# Design review: a nanobody against the Tol-pal system-associated acyl-CoA thioesterase

The nanobody covers a mixed surface on the Tol-pal system-associated acyl-CoA thioesterase of Gammaproteobacteria. Strands supply a hydrophobic patch, a helix offers polar and charged side chains, and a loop presents a methionine beside serines and a threonine.

Target sequence: MNNETAKKEFELQVRVYYEDTDAGGVVYHSHYLNFMERARTEWLRHIGFEQNALIEQDRILFAVRKVNIDFHKPALFNELLNIKTRIMHTRRASLVFEQIIFNQSKETICKAEIKIACLNSSTMKPEPIPENILLELN

Starting nanobody sequence: QLQLVESGGGLVQAGGSLRLSCTASGSTTIMGWFRQGPGKEREFVASILGTGSDPYYADSVKGRFTISRDNAKNTLYLQMNSLKSEDTAVYYCAALGAGLRADFGFHWGKGTRVTVSS

Structure prediction before any mutation:
């Protein structure tokens, strides 16, 4: 295994509840996006950044600009899912996450590329991503 | 999916007042007003957090305009006083939807026209 090319990755486990599923126990497609959002939020928290503090103190916020998502296999009620998150690439005021959801059998449930914009929370205009955040994610 | 509907624009004499409204169809993290005058770039006017706190104003309107919101009605307001001919523009409501979901991001209303006559 070549660790010299490894990029940082974050993993979050999520239990599927009845609220996530239809009458047949199958997770709604939109709820996979909710799980991915939790993973991005928890990655920021893990590296020391609370999003409410970013808005209030640093006057920045993050917003989804684009999602490409591919659904492979449905997740079912009571499964424990693993959401793996990494950075694909960054720009001055945006970044793209790759997020993949696996079940306990390590089968791919869905895969997404999610573009996030960094904005000034007062003017709502693009704002450079703080370098300390970028260093922790790369 | 988030929809923004503006109202309250019109013709007013210089020195007069207007109140703009914008109703959002869902929760927002931040809302604001932008405007575009004839032949000009769209410019920031004012913003407020979804909680109704932390109003922020462009220097050109500070002291004359007041932004507020009514969370029960999910409605954003812009009280415009002491209007000047320079305030003539199409005013756009803007919002960031709650959450980092694919169906929430930047949202713009269609705009409401304000004309200030001398």
């Amino acid at each position: 295994m070549n660790n010299e090319t490894a990029k940082k990755e974050f993993e979050l486990q999520v239990r599927v509840y009845y609220e996530d599923t239809d009458a047949g126990g199958v997770v709604y497609h939109s709820h996979y996006l909710n799980f991915m959002e939790r993973a991005r939020t928890e990655w920021l928290r893990h590296i020391g950044f609370e999003q409410n503090a970013l808005i209030e103190q640093d006057r920045i916020l993050f917003a989804v600009r684009k999602v490409n998502i591919d659904f492979h296999k449905p997740a079912l009620f009571n499964e424990l899912l693993n959401i793996k998150t990494r950075i694909m690439h960054t720009r001055r005021a945006s970044l793209v996450f790759e997020q993949i959801i696996f079940n306990q059998s390590k089968e791919t449930i869905c895969k997404a590329e999610i573009k996030i914009a960094c904005l000034n929370s007062s003017t709502m205009k693009p704002e450079p991503i703080p370098e300390n955040i970028l260093l922790e994610l790369n | 999916q988030l929809q923004l509907v503006e109202s309250g624009g019109g013709l007013v004499q210089a020195g007069g007042s207007l109140r703009l409204s914008c109703t959002a169809s869902g929760s927002t993290t931040i809302m604001g007003w932008f405007r575009q005058g004839p032949g000009k770039e769209r410019e920031f006017v004012a913003s407020i957090l979804g909680t109704g706190s932390d109003p922020y104003y462009a220097d050109s309107v500070k002291g004359r305009f007041t932004i507020s919101r009514d969370n029960a009605k999910n409605t954003l307001y812009l009280q415009m006083n002491s209007l000047k001919s320079e305030d003539t523009a199409v005013y756009y409501c803007a919002a960031l939807g709650a959450g980092l979901r694919a169906d929430f991001g930047f949202h713009w209303g269609k705009g409401t026209r304000v004309t200030v006559s001398s």

On the target, the strand patch includes Leu61, Ala63, Val64 and Leu119, the helix carries Leu33, Asn34, Glu37 and Arg40, and the loop spans Ser121 to Lys125. Numbering runs sequentially along each chain and follows no antibody scheme. All structures and outcomes here are computed predictions, and none comes from an assay. Each mutant is made from the parent sequence, meaning the best nanobody so far.

## 1. Positions 31, 56 and 104

The changes are methionine 31 to phenylalanine, tyrosine 56 to isoleucine and phenylalanine 104 to methionine. Binder Tyr56 rests against target Ser122, while Met31 and Phe104 graze target Met124 and Val64, respectively. The mutant is predicted to be a far worse binder, and the parent stays. No reliable pose emerges, so contacts cannot explain the loss.

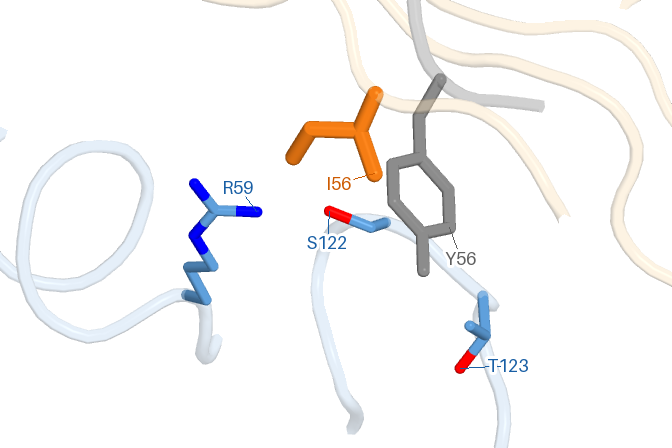
Tyrosine 56 to isoleucine, with the old side chain gray, the new one orange, and target Arg59, Ser122 and Thr123 blue. In every panel, a dashed line is a polar contact in that particular model; the description keeps to bonds found in a majority of the models.

## 2. Positions 95 and 106

This mutant changes alanine 95 to valine and phenylalanine 106 to tyrosine. Both original residues brush target Met124, and Phe106 also reaches target Leu119. With these changes in place, predicted engagement is far poorer, and neither is kept. The pose is uncertain, though added bulk near the methionine may be responsible.

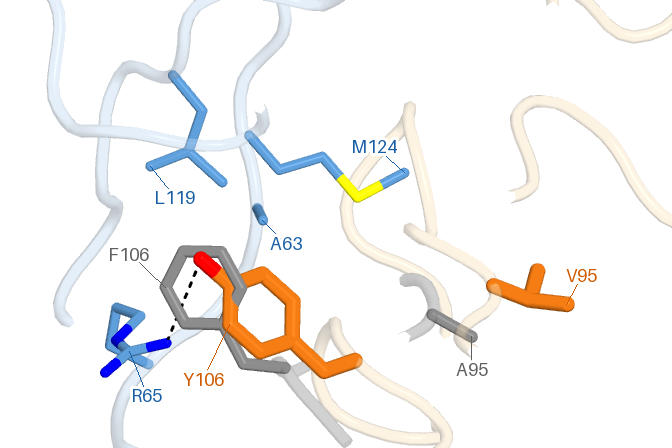
Phenylalanine 106 to tyrosine and alanine 95 to valine, near target Leu119 and Met124.

## 3. Positions 47 and 104

Serine 47 to histidine accompanies phenylalanine 104 to tyrosine. The serine hydrogen-bonds to the backbone of target Ser122, and the phenylalanine skims target Val64. In the prediction, this pair falls far short of the parent and is dropped. No dependable pose results; a histidine ring may not fit where a small hydroxyl meets the backbone.

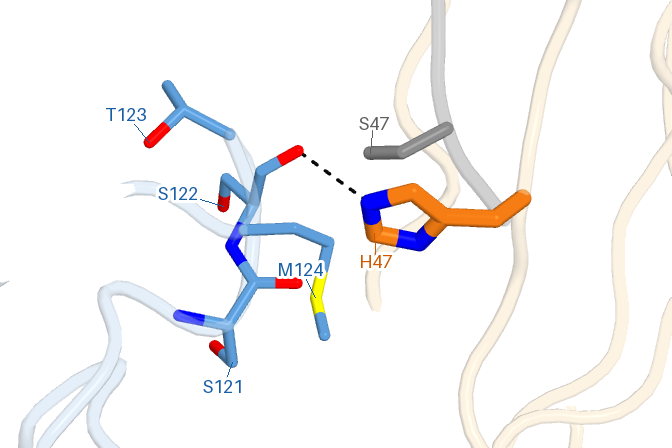
Serine 47 to histidine, beside target Ser121 through Met124.

## 4. Positions 32 and 96

The changes are glycine 32 to tyrosine and leucine 96 to tryptophan. The glycine lightly contacts target Met124, and the leucine sits against target Leu61 and Ala63. This mutant is expected to bind far less avidly, so the parent stands. Its placement is unresolved, but two large rings could crowd the interface.

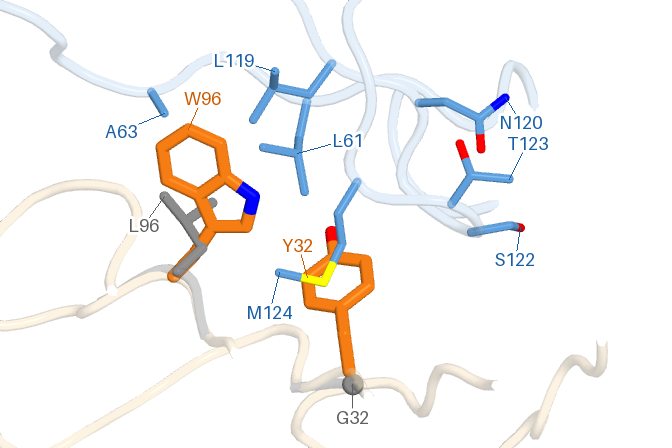
Leucine 96 to tryptophan and glycine 32 to tyrosine, overlaid on the parent's pose near target Leu61, Ala63 and Met124.

## 5. Positions 49, 100, 101 and 104

This mutant combines leucine 49 to phenylalanine, leucine 100 to glycine, arginine 101 to proline and phenylalanine 104 to tyrosine. Binder Arg101 leans on target Asn34. The other contacts are faint: Leu49 with target Ile55 and Ser121, Leu100 with target Glu37, and Phe104 with target Val64. Binding is expected to fall, and the set is discarded. There is no trustworthy pose, though adjacent glycine and proline could reshape the binder's third hypervariable loop.

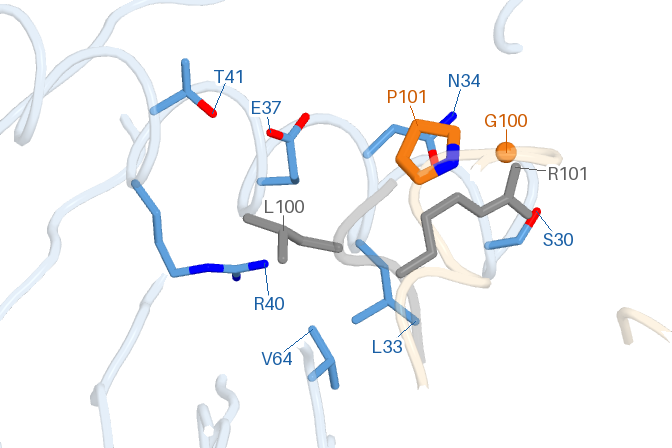
Arginine 101 to proline and leucine 100 to glycine, near target Leu33, Asn34 and Glu37.

## 6. Positions 47 and 104

Serine 47 to tyrosine joins phenylalanine 104 to leucine. In the parent, the serine bonds to the target's Ser122 backbone and the phenylalanine just reaches target Val64. Following these changes, the complex is predicted to be far less stable, and the parent remains. The pose is unsettled, but a ring at 47 may again be too large.

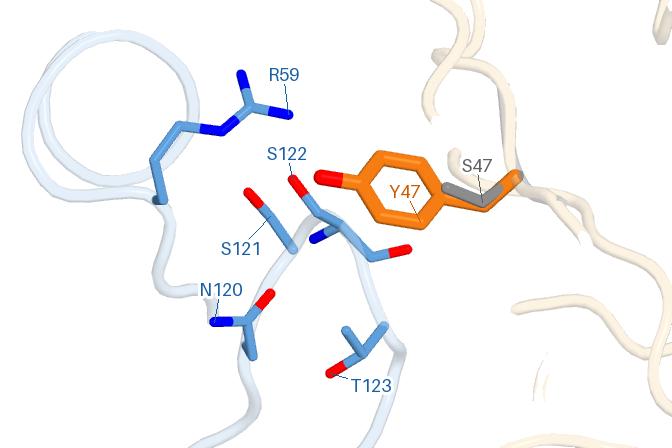
Serine 47 to tyrosine, overlaid on the parent's pose beside target Ser121, Ser122 and Thr123.

## 7. Positions 32, 47, 96 and 106

The changes are glycine 32 to phenylalanine, serine 47 to glutamine, leucine 96 to methionine and phenylalanine 106 to tryptophan. Binder Ser47 bonds to target Ser122, and Leu96 covers target Leu61 and Ala63. Binder Gly32 and Phe106 graze target Met124, the latter also target Leu119. The prediction is a far worse binder, and nothing carries forward. Without a credible pose, crowding around the target loop is only a guess.

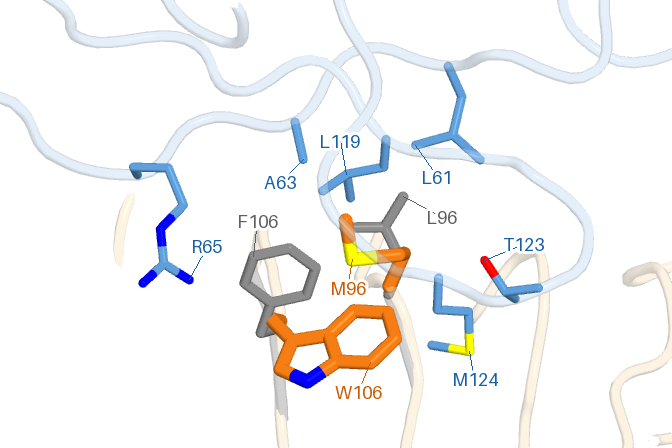
Phenylalanine 106 to tryptophan and leucine 96 to methionine, overlaid on the parent's pose near target Leu61, Leu119 and Met124.

## 8. Positions 100 and 106

Leucine 100 to glutamate comes with phenylalanine 106 to aspartate. The leucine brushes target Glu37, and the phenylalanine target Leu119 and Met124. With both acids present, modelled engagement is far worse, so the parent is retained. No firm pose appears; repulsion from target Glu37 and the cost of burying a charge are both plausible causes.

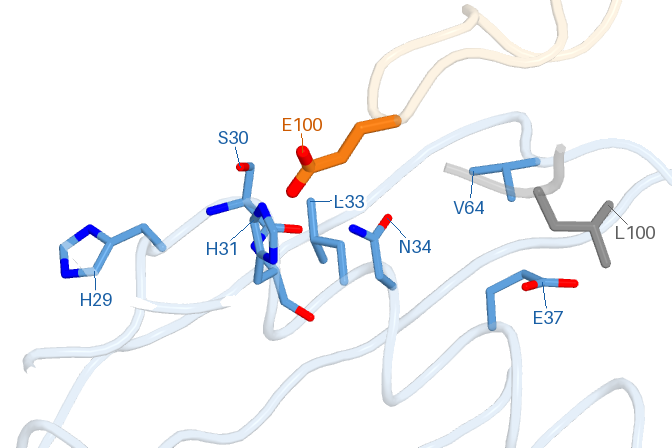
Leucine 100 to glutamate, overlaid on the parent's pose near target Ser30, Asn34 and Glu37.

## 9. Positions 49 and 96

This mutant changes leucine 49 to lysine and leucine 96 to histidine. The first leucine skims target Ile55 and Ser121, and the second presses on target Leu61 and Ala63. The pair greatly underperforms the parent in predicted binding and is set aside. The pose is uncertain, but polar groups probably suit these hydrophobic neighbours poorly.

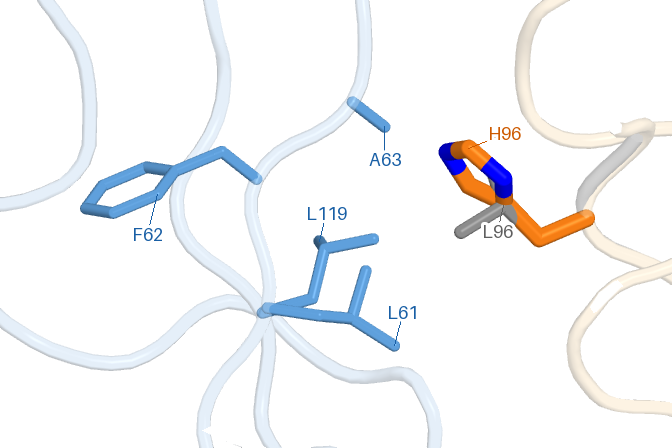
Leucine 96 to histidine, overlaid on the parent's pose near target Leu61, Ala63 and Leu119.

## 10. Positions 47, 49, 54 and 102

The changes are serine 47 to asparagine, leucine 49 to isoleucine, aspartate 54 to glutamate and alanine 102 to aspartate. Binder Ser47 bonds to target Ser122, and Asp54 forms a salt bridge with target Arg59. Binder Leu49 lightly meets target Ile55 and Ser121, as Ala102 does target Leu33, Val64 and Val67. The mutant is expected to bind far less tightly and is not kept. No reliable pose shows why, though every mutant replacing Ser47 so far fares similarly.

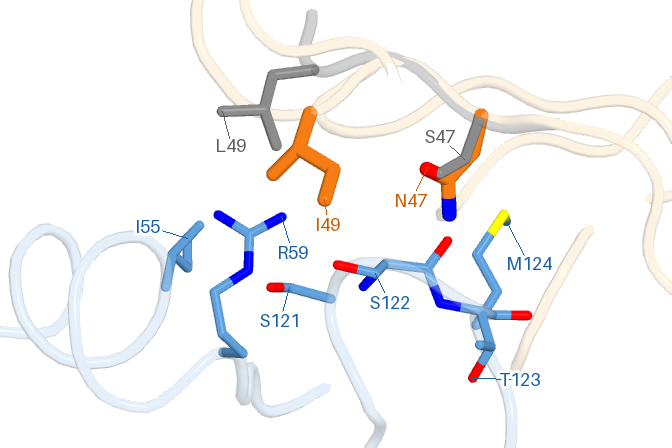
Serine 47 to asparagine and leucine 49 to isoleucine, overlaid on the parent's pose near target Ile55, Ser121 and Ser122.

## 11. Positions 96, 101, 104 and 106

This mutant combines leucine 96 to isoleucine, arginine 101 to asparagine, phenylalanine 104 to tryptophan and phenylalanine 106 to leucine. Binder Leu96 lies against target Leu61 and Ala63, and Arg101 against target Asn34. Binder Phe104 grazes target Val64, and Phe106 target Leu119 and Met124. Binding is expected to rise, and this becomes the parent sequence.

Binder Ile96 keeps both partners and adds target Leu119, while Trp104 packs against target Leu33, Glu37 and Val64. Binder Asn101 and Leu106 only brush target Asn34 and Met124, respectively. The larger indole spanning helix and strand may explain the gain, along with the isoleucine's fit, but no change is isolated.

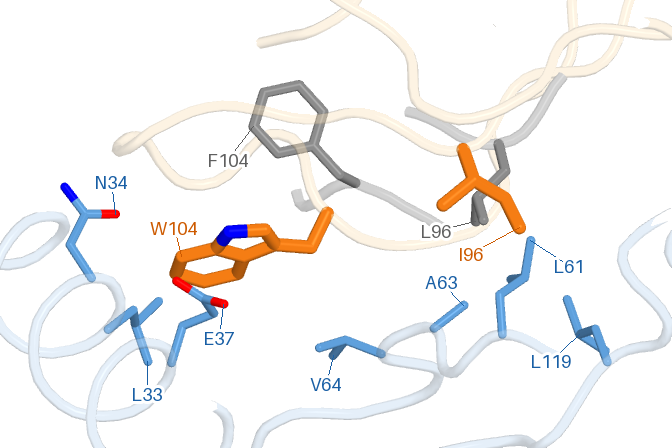
Leucine 96 to isoleucine and phenylalanine 104 to tryptophan, with target Leu33, Glu37, Leu61, Val64 and Leu119.

## 12. Positions 29 and 105

Threonine 29 to leucine accompanies glycine 105 to tyrosine. The threonine just reaches target Ile55, and the glycine target Ala63 and Val64. After these changes, the modelled complex is far more stable, and both carry forward.

Binder Tyr105 settles on target Val64, while Leu29 skims target Ile55 and Leu61. Elsewhere, binder Phe34 gains packing with target Lys125 and Ile96 with target Met124, and Ala102 gains a backbone hydrogen bond to target Asn34. Binder Ile30 and Leu49 lose packing with target Leu61 and Ile55, respectively, and Asp54 loses its salt bridge. The new ring may cover hydrophobic surface that glycine leaves open, though the wider rearrangement could also contribute.

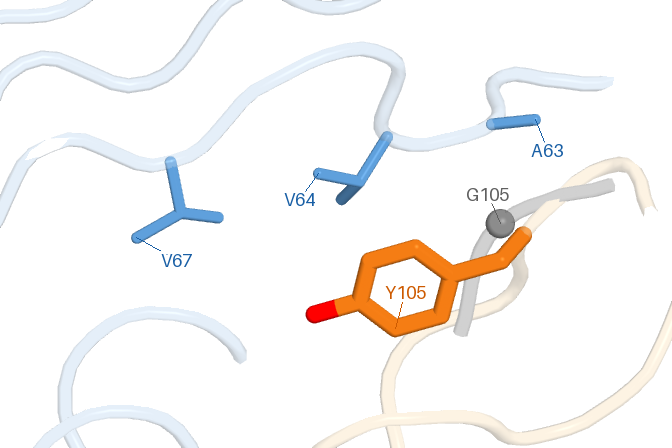
Glycine 105 to tyrosine, with target Ala63, Val64 and Val67.

## 13. Positions 29, 30, 101 and 105

The changes are leucine 29 to phenylalanine, isoleucine 30 to methionine, asparagine 101 to phenylalanine and tyrosine 105 to phenylalanine. Binder Leu29 brushes target Ile55 and Leu61, Ile30 rests on target Ser121 and Met124, and Tyr105 on target Val64. In this parent, Asn101 lies against target Leu33 and hydrogen-bonds to target Asn34. The mutant is predicted to bind far worse and is dropped. Its pose is unresolved; loss of the amide or of isoleucine's branched shape may matter.

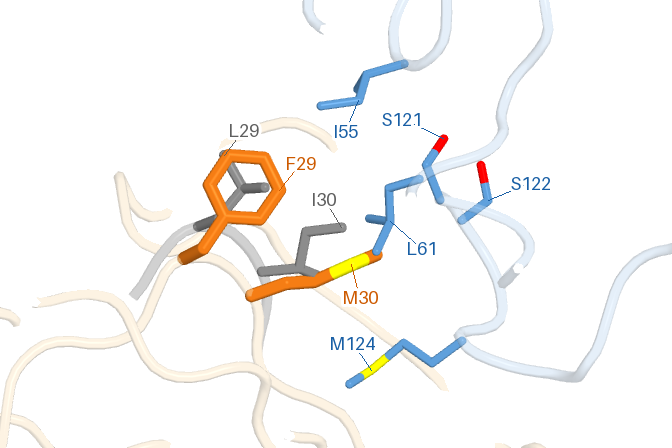
Isoleucine 30 to methionine and leucine 29 to phenylalanine, near target Ile55, Leu61, Ser121 and Met124.

## 14. Positions 55, 98 and 102

This mutant changes proline 55 to threonine, alanine 98 to arginine and alanine 102 to threonine. Only Ala102 has a steady contact, its backbone hydrogen bond to target Asn34. With these in place, the target is predicted to be engaged better, and the mutant becomes the parent.

Binder Thr102 keeps the backbone bond, packs against target Asn34 and adds hydrogen bonds to target Asn34 and Glu37. Binder Thr55 and Arg98 make no lasting contact. Binder Ile30 regains target Leu61 and Asp54 its salt bridge, while Asn101 loses its hydrogen bond and Trp104 loses packing with target Ile55. A hydroxyl at 102 meeting the polar helix is a plausible cause, although it is not tested alone.

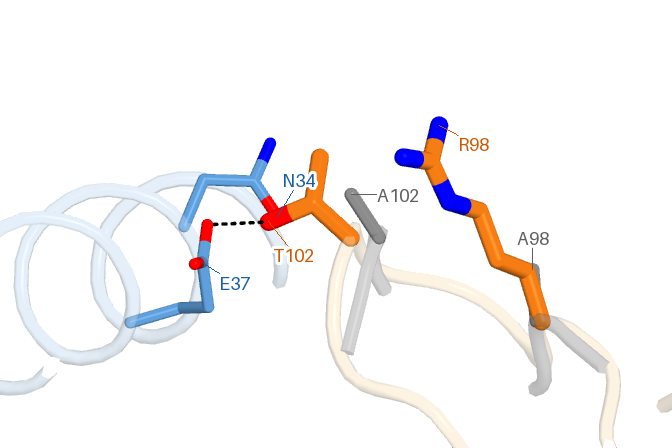
Alanine 102 to threonine and alanine 98 to arginine, with target Asn34 and Glu37.

## 15. Positions 56, 95 and 100

The changes are tyrosine 56 to proline, alanine 95 to isoleucine and leucine 100 to tyrosine. Binder Tyr56 covers target Ser122 and Thr123, while Ala95 and Leu100 graze target Met124 and Ser30, respectively. The set trails the parent in predicted binding and is not adopted.

Binder Pro56 retains only target Ser122, Ile95 has no steady contact, and Phe34 loses target Lys125. Binder Tyr100 now packs against target Ser30, which apparently does not offset the thinner coverage of the loop.

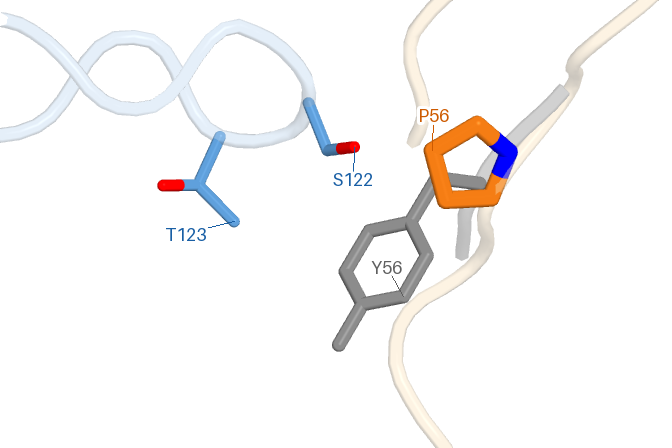
Tyrosine 56 to proline, with target Ser122 and Thr123.

## What the target wants

Mutant 14 is the best design, with a confidently modelled interface and far better predicted binding than the start. It carries the changes from mutants 11, 12 and 14.

Final sequence: QLQLVESGGGLVQAGGSLRLSCTASGSTLIMGWFRQGPGKEREFVASILGTGSDTYYADSVKGRFTISRDNAKNTLYLQMNSLKSEDTAVYYCAAIGRGLNTDWYLHWGKGTRVTVSS

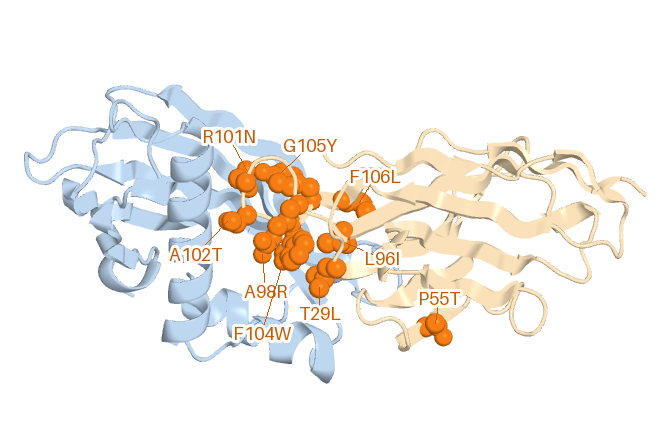
The whole final complex, with the target pale blue, the binder pale orange and side chains that differ from the start as orange spheres.

Against the target's Ser121 to Lys125 loop, the predictions favor keeping binder Ile30, the aromatic Phe34, Phe44 and Tyr56, and a small hydrogen-bonding serine at 47. Nearby, binder Asp54 supplies an acid for target Arg59.

On the strands, they favor a branched hydrophobic isoleucine at binder position 96, between target Leu61 and the loop's Met124, and aromatics at 104 and 105. In the final complex, binder Trp104 bonds backbone to backbone with target Val64, and Tyr105 packs against that valine.

At the helix, they favor compact polar residues. Binder Asn101 rests on target Leu33, Thr102 hydrogen-bonds to target Asn34 and Glu37, and Asp103 forms a salt bridge with target Arg40.

The predictions disfavor mutants with larger residues at binder positions 32, 47 or 95, rings at 96, proline at 56 or 101, or acids at 100 and 106. Every mutant combines changes, so each of these preferences remains an inference.